# A helical minibinder against a Frankliniella fusca protein

A lone cysteine sits in a largely helical site on a pentatricopeptide repeat-containing protein from Frankliniella fusca, shown here as what may be a single domain. Facing it is a 73-residue minibinder with two helices.

Target: MNLGRVSRTVLPNEKRITAPANMPELPLGTKSALKEYESFLAKSDLNLAAVCDYMSSYVRTSVADPERKSANKIPSQLLRNSLAQEMNLEGGNGKIAFRSLKLYKVFQGTLQAAFPDSDLEVADDALRRWLKDAK

Starting binder: SEEIDAQIRFLKAMIRVDRLLAEYARREAAEADSEEERRIEEEMEREAERDYRKNKRRLKRARERRRRERRNQ

This is the structural model for those sequences.
């Protein structure tokens, strides 16, 4: 364990919204990292809310097709392609079901707050395709 | 305050997410290929319904806090 000292700057100063305290590092690249992050989100609804607030910084509302563009951006901030390749939305073919994860609640909660009148069909389609296309 | 208003917006969003998740699980249970898959989907539906009720209670409390704050202004 080489993490007994915390003296270095982890996050850039340029962000308007900073990461929640004690949040494990994103994006996630391994199943082990995924399990740790899911435990962090499950530990408290405050953690879930804080991550949704952090992800809101990636939502774009003053662009064309804002729901789709936001839905493509958020997964890239959550998952490296190496881990995304182990997933699909529904969990078929022995893959991890993204819809069963707390990260899916992060995805949907962030976008529902930004687009309150949406049924998120565009967002879910974009997510399904993003996961399918991960290499 | 802006904090309370943001909390109310978030809780409204999570309540809608909880409804969508319950509906999704219900559809998946109806289309399940096995009893085990159906049982898993039904448990996911029940979890979403519990979260829905929890978030409804939180929303009620947040709205009461906002009314109190506005009265004190």
């Amino acid at each position: 364990m080489n993490l007994g000292r915390v003296s270095r700057t982890v996050l850039p100063n340029e962000k308007r919204i900073t990461a929640p305290a004690n949040m494990p590092e994103l994006p996630l690249g391994t199943k082990s990292a995924l399990k740790e992050y899911e435990s962090f989100l499950a530990k408290s609804d405050l953690n879930l809310a804080a991550v949704c607030d952090y992800m809101s910084s990636y939502v774009r509302t003053s662009v064309a097709d804002p729901e789709r563009k936001s839905a493509n951006k958020i997964p890239s901030q959550l998952l490296r392609n190496s881990l995304a390749q182990e997933m699909n939305l529904e969990g078929g073919n022995g893959k991890i079901a993204f819809r069963s994860l707390k990260l899916y609640k992060v995805f949907q909660g962030t976008l529902q707050a930004a687009f309150p009148d949406s049924d998120l069909e565009v967002a879910d389609d974009a997510l399904r395709r993003w996961l399918k296309d991960a290499k | 305050s802006e904090e309370i208003d943001a909390q109310i917006r978030f809780l409204k969003a999570m309540i809608r997410v909880d409804r969508l998740l319950a509906e999704y699980a219900r559809r998946e249970a109806a289309e399940a290929d096995s009893e085990e898959e159906r049982r898993i989907e039904e448990e996911m539906e029940r979890e979403a319904e519990r979260d829905y009720r929890k978030n409804k209670r939180r929303l009620k409390r947040a709205r009461e806090r906002r009314r109190r704050e506005r009265r004190n202004q």

All structures and binding effects here are computed, and none has been measured. Each variant is built on the running best and compared with it. Swapped residues always belong to the binder.

## Along helix 1

The first variant is Y24M+E28W. Tyr24 hydrogen-bonds to the target's Glu90 and rests against its Arg99, while Glu28 sits near the like charge of Glu90. The pair is predicted to impair binding, and no reliable complex emerges. Losing the tyrosine hydroxyl may outweigh any relief from repulsion.

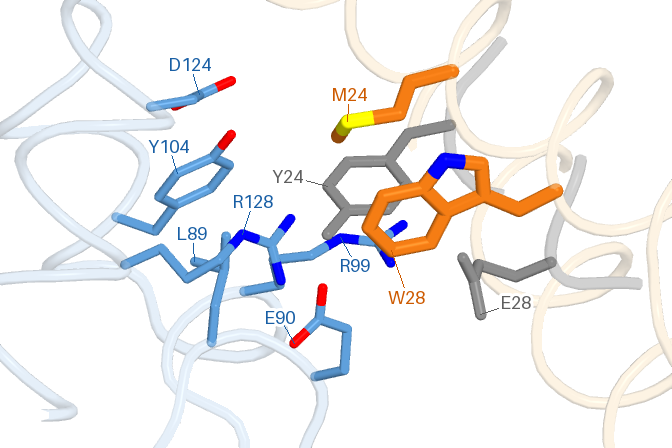
Y24M+E28W near target Glu90 and Arg99, with old side chains gray, new ones orange and target residues blue. Only one of the repeated predictions is pictured each time, with dashes for its possible hydrogen bonds; the text counts only contacts that most of the models share.

In F10W+M14Y, Phe10 starts against the target's Ala49 and Cys52, and Met14 only grazes its Leu48, Lys105 and Gly109. Predicted binding is greatly impaired, with the binder's placement uncertain. Enlarging side chains one turn apart may crowd this patch.

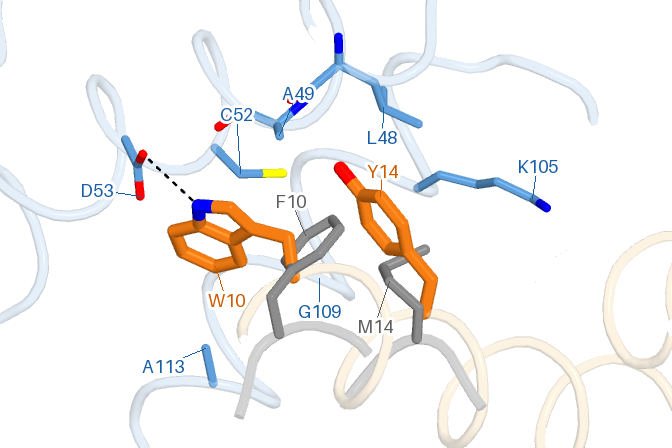
F10W+M14Y with target Leu48, Ala49, Cys52 and Lys105.

F10Y+E28D adds a hydroxyl to the ring lying on target Ala49 and Cys52, and shortens the acid near target Glu90. This is predicted to impair binding. Without a dependable pose, contacts cannot show which swap is responsible.

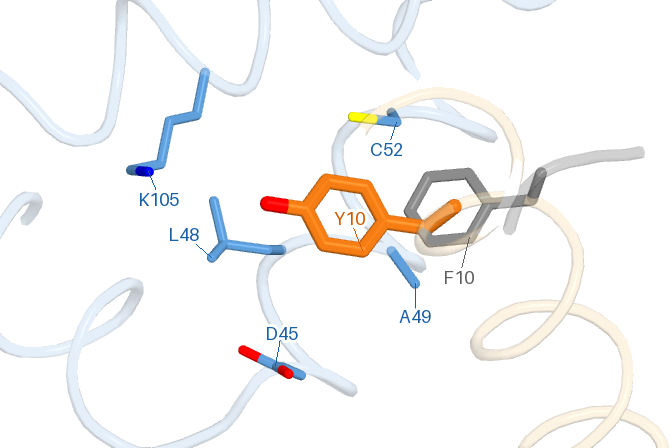
F10Y with target Leu48, Ala49 and Cys52.

Next comes M14N+R16K. Met14 makes only glancing contact, whereas Arg16 lies against target Gln112 and hydrogen-bonds to the backbone of target Pro116 and Ser118. A large impairment is predicted, and the complex is poorly defined. Lysine may not reproduce arginine's hydrogen bonds, and asparagine may be too polar beside target Leu48.

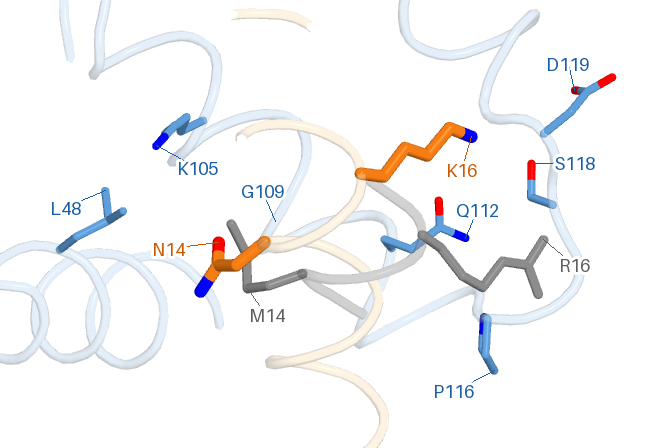
M14N+R16K with target Leu48, Gln112, Pro116 and Ser118.

R9G+F10Y replaces Arg9, which has no steady partner, and Phe10, on target Ala49 and Cys52. The variant is predicted to impair binding severely and yields no trustworthy pose. Glycine could loosen the helix, though its effect is not isolated. The starting design remains the running best.

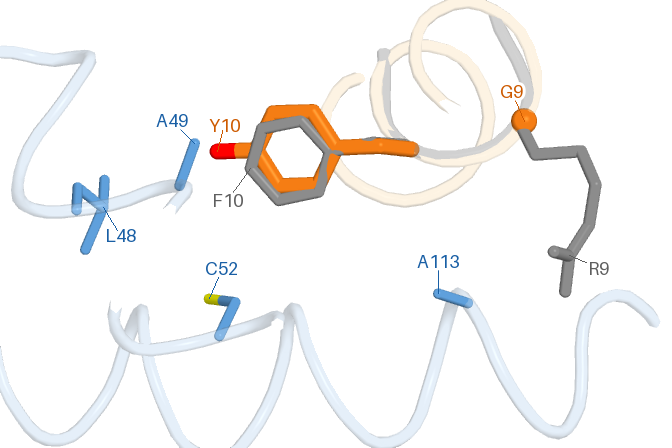
R9G+F10Y laid onto the earlier pose, with target Ala49, Cys52 and Ala113.

## The patch around Ala49 and Asp53

E2R+A6I changes two early residues of helix 1, neither in steady contact with the target. It is predicted to improve binding greatly and becomes the running best. Arg2 forms a salt bridge with target Asp53, and Ile6 settles on target Ala49 and Asp53.

The pose shifts, bringing the binder's Glu3 and Gln7 onto target Leu46, with Gln7 also hydrogen-bonding to target Asp45. Farther along, the binder's Tyr24 and Glu28 lose their interactions with target Glu90, and its Leu21 leaves target Lys105. Complementary charge and added nonpolar surface plausibly anchor this end of the helix, but the swaps share the credit.

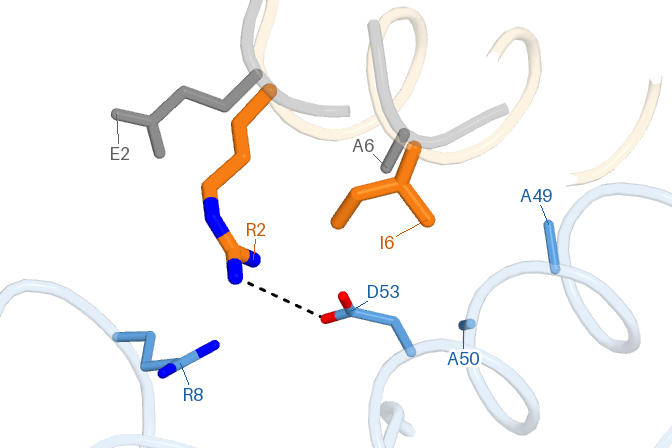
E2R+A6I with target Ala49, Ala50 and Asp53, the old binder laid onto the new pose.

F10M+M44Q acts on Phe10, now touching target Ala49, Cys52, Asp53, Gly109 and Ala113, and on Met44, which leans on target Arg99. Modelled binding is heavily impaired, and no clear arrangement is found. A flexible methionine may cover these small residues less well than a ring, and glutamine makes position 44 more polar.

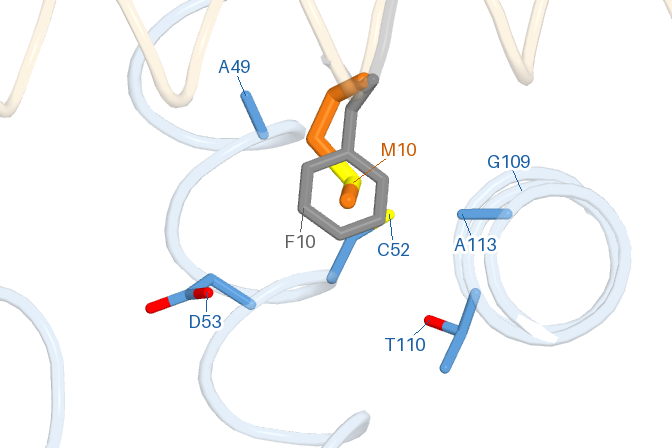
F10M laid onto the earlier pose, with target Ala49, Cys52, Gly109 and Ala113.

F10Y+E42Q alters the same ring and neutralizes Glu42, which has no steady target contact. This variant is predicted to improve binding and takes over as the running best. Tyr10 keeps phenylalanine's partners, Gln42 remains unengaged, and the binder's Arg9 loses a salt bridge to target Asp53. These contacts do not explain the gain. F10Y fared poorly on the starting design, so its effect may depend on the shifted pose or the accompanying swap.

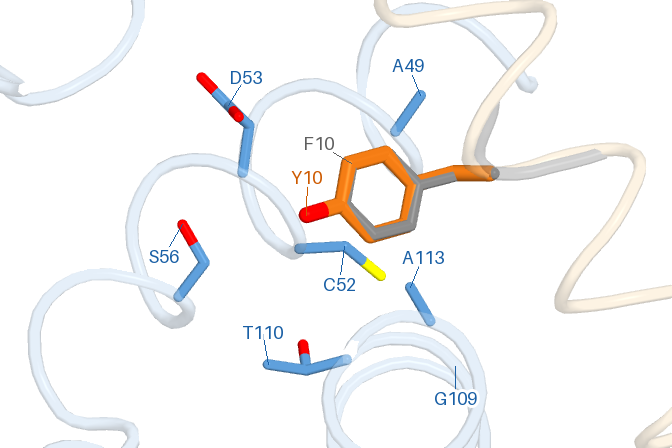
F10Y with target Ala49, Cys52, Asp53, Gly109 and Ala113.

## Helix 2 and the middle of helix 1

In L20F+R58K, Leu20 begins on the target's loop residues Asp119 and Leu120, and Arg58 against its Asp45. Predicted binding is essentially unchanged, so the running best stays. Phe20 reaches target Leu120, Glu121 and Asp124, and Lys58 forms a salt bridge with Asp45. Losses elsewhere, including the bonds from binder Gln7 to Asp45 and binder Glu41 to target Arg99, may offset these gains.

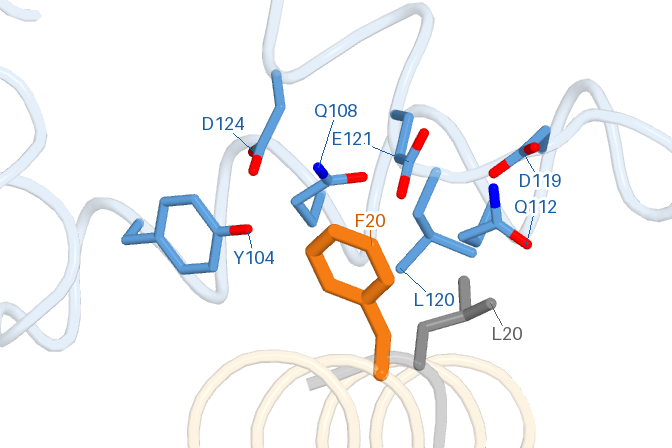
L20F with target Asp119, Leu120, Glu121 and Asp124.

K54R+R71A involves two helix 2 residues without steady partners in this pose. No real change in binding is predicted, and neither swap is kept. Arg54 approaches the like charge of target Lys102, apparently at little cost, while Ala71 stays unengaged.

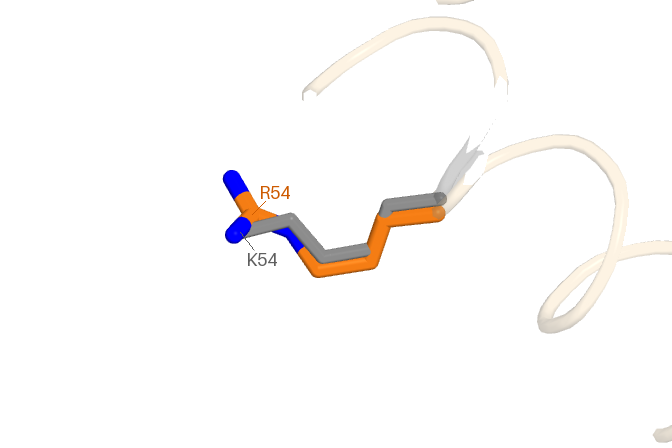
K54R, with no target residue close enough to draw.

L11I+A13P changes Leu11, which just brushes target Asp45, and Ala13, which nestles against target Gly109, Gln112 and Ala113. The pair is predicted to impair binding sharply. Ile11 still only brushes Asp45, and Pro13 loses Gly109. Proline lacks the backbone NH that a helix needs, making it the likelier cause.

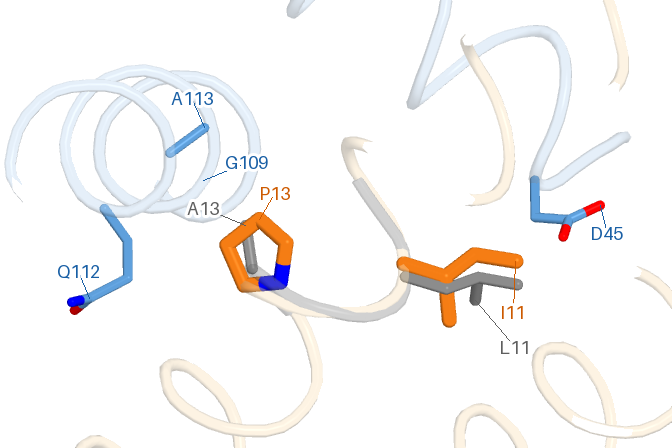
L11I+A13P with target Asp45, Gly109, Gln112 and Ala113.

## The edges at Asp45 and Arg99

In Q7L+E41D, Gln7 starts hydrogen-bonded to target Asp45 and against target Leu46, while Glu41 has a salt bridge to target Arg99. The prediction is impaired binding. Leu7 touches both partners but cannot form the hydrogen bond, and the shorter Asp41 loses Arg99. The pose also shifts, taking the binder's Tyr10 off target Asp53 and Ala113. Either missing polar bond could contribute.

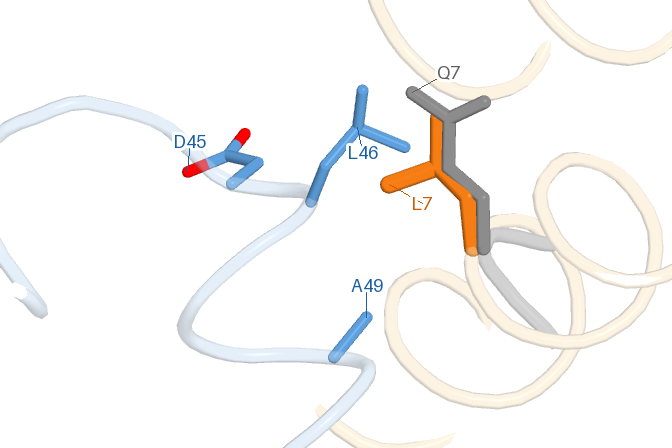
Q7L with target Asp45, Leu46 and Ala49.

Q7L+E28D combines the same swap beside target Asp45 and Leu46 with one at Glu28, now only skimming target Arg99. It too is predicted to impair binding. Leu7 additionally reaches target Ala49, Asp28 has no steady partner, and the binder's Tyr24 trades contact with Arg99 for hydrogen bonds to target Asp119 and Glu121. These additions apparently do not compensate for the losses.

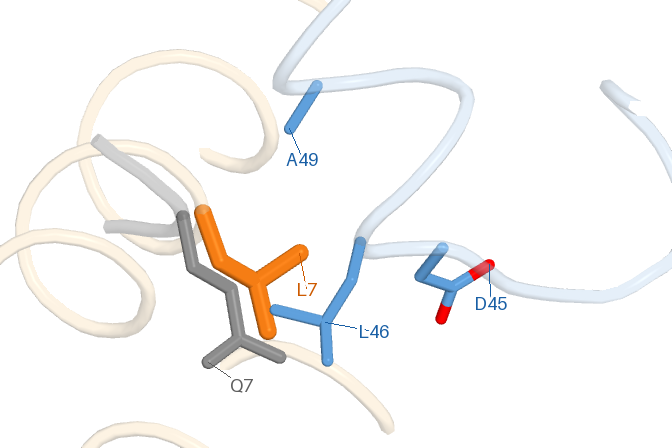
Q7L with target Asp45, Leu46 and Ala49.

Q7L+Y24L replaces Gln7 along with Tyr24, which in the running best hydrogen-bonds to target Glu90 and Arg128 and rests on target Arg99. Binding is again predicted to be impaired. Leu7 stays on target Asp45 and Leu46, but Leu24 finds no steady partner. Every Q7L variant loses both the Asp45 hydrogen bond and the contact between binder Met14 and target Leu48. This suggests glutamine helps seat the helix, although the swap is never tried alone.

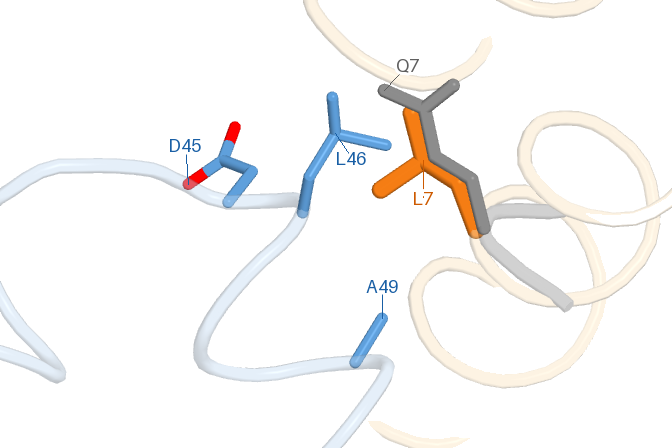
Q7L with target Asp45, Leu46 and Ala49.

## Around Cys52

Y10R+E41A replaces the ring covering target Ala49, Cys52, Asp53, Gly109 and Ala113, and the acid paired with target Arg99. A large impairment of binding is predicted, with no convincing placement. Arginine probably suits this mostly uncharged patch poorly despite nearby Asp53, and alanine cannot form the salt bridge.

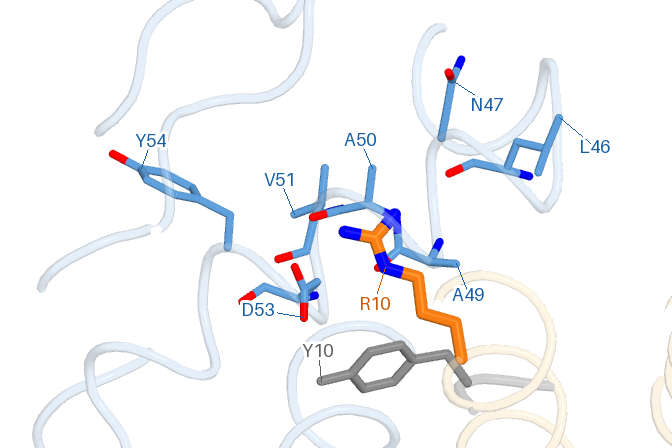
Y10R laid onto the earlier pose, with target Ala49, Ala50 and Asp53.

M14F+R58K changes Met14, now lying on target Leu48 and Lys105, and Arg58, against target Asp45. Predicted binding stays about level, and the variant is not carried forward. Phe14 touches target Leu48, Cys52 and Gly109, and Lys58 bridges to Asp45. The ring seems to fit in this pose, but possibly at a price: binder Gln7 loses its bond to Asp45, Asp18 its salt bridge to target Lys105, and Leu21 its contact with target Tyr104.

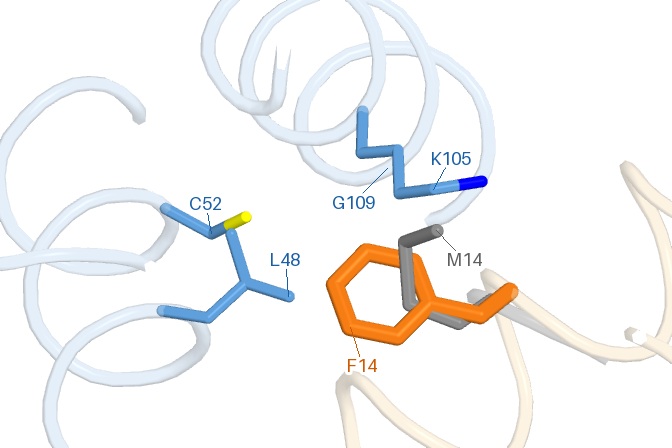
M14F with target Leu48, Cys52, Lys105 and Gly109.

## What the target wants

The overall best design carries E2R+A6I+F10Y+E42Q. It is predicted to improve binding greatly over the start, with a confidently modelled interface.

Final binder: SREIDIQIRYLKAMIRVDRLLAEYARREAAEADSEEERRIEQEMEREAERDYRKNKRRLKRARERRRRERRNQ

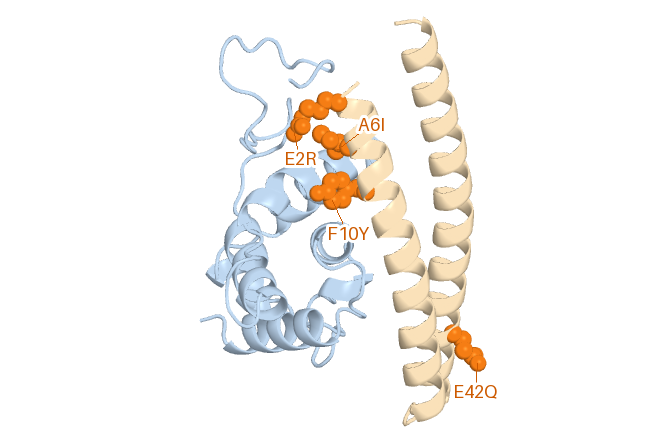
The final complex, with the target pale blue, the binder pale orange and side chains that differ from the start as orange spheres.

The predictions favor an intact helix 1 with an aromatic ring at position 10, over the target's Ala49, Cys52, Gly109 and Ala113. Around it belong a nonpolar side chain at 6, a small alanine at 13, and methionine or phenylalanine at 14. The binder's Val17, Leu20 and Leu21 continue this nonpolar stripe, with Arg16 alongside. Arg2 arrives together with Ile6, but its salt bridge is not a steady feature of the final interface.

At the edges, the models favor polar partners: binder Gln7 for target Asp45, Asp18 and Asp51 for target Lys105, Tyr24 for target Glu90 and Arg128, Arg27 for target Glu121, and Glu41 for target Arg99. Position 58 appears to accept arginine or lysine.

With the caveat that all swaps come in pairs, the predictions argue against glycine at 9, proline at 13, a nonaromatic residue at 10, shortening the acid at 41, and trading the hydrogen bonds at 7 or 24 for purely nonpolar side chains.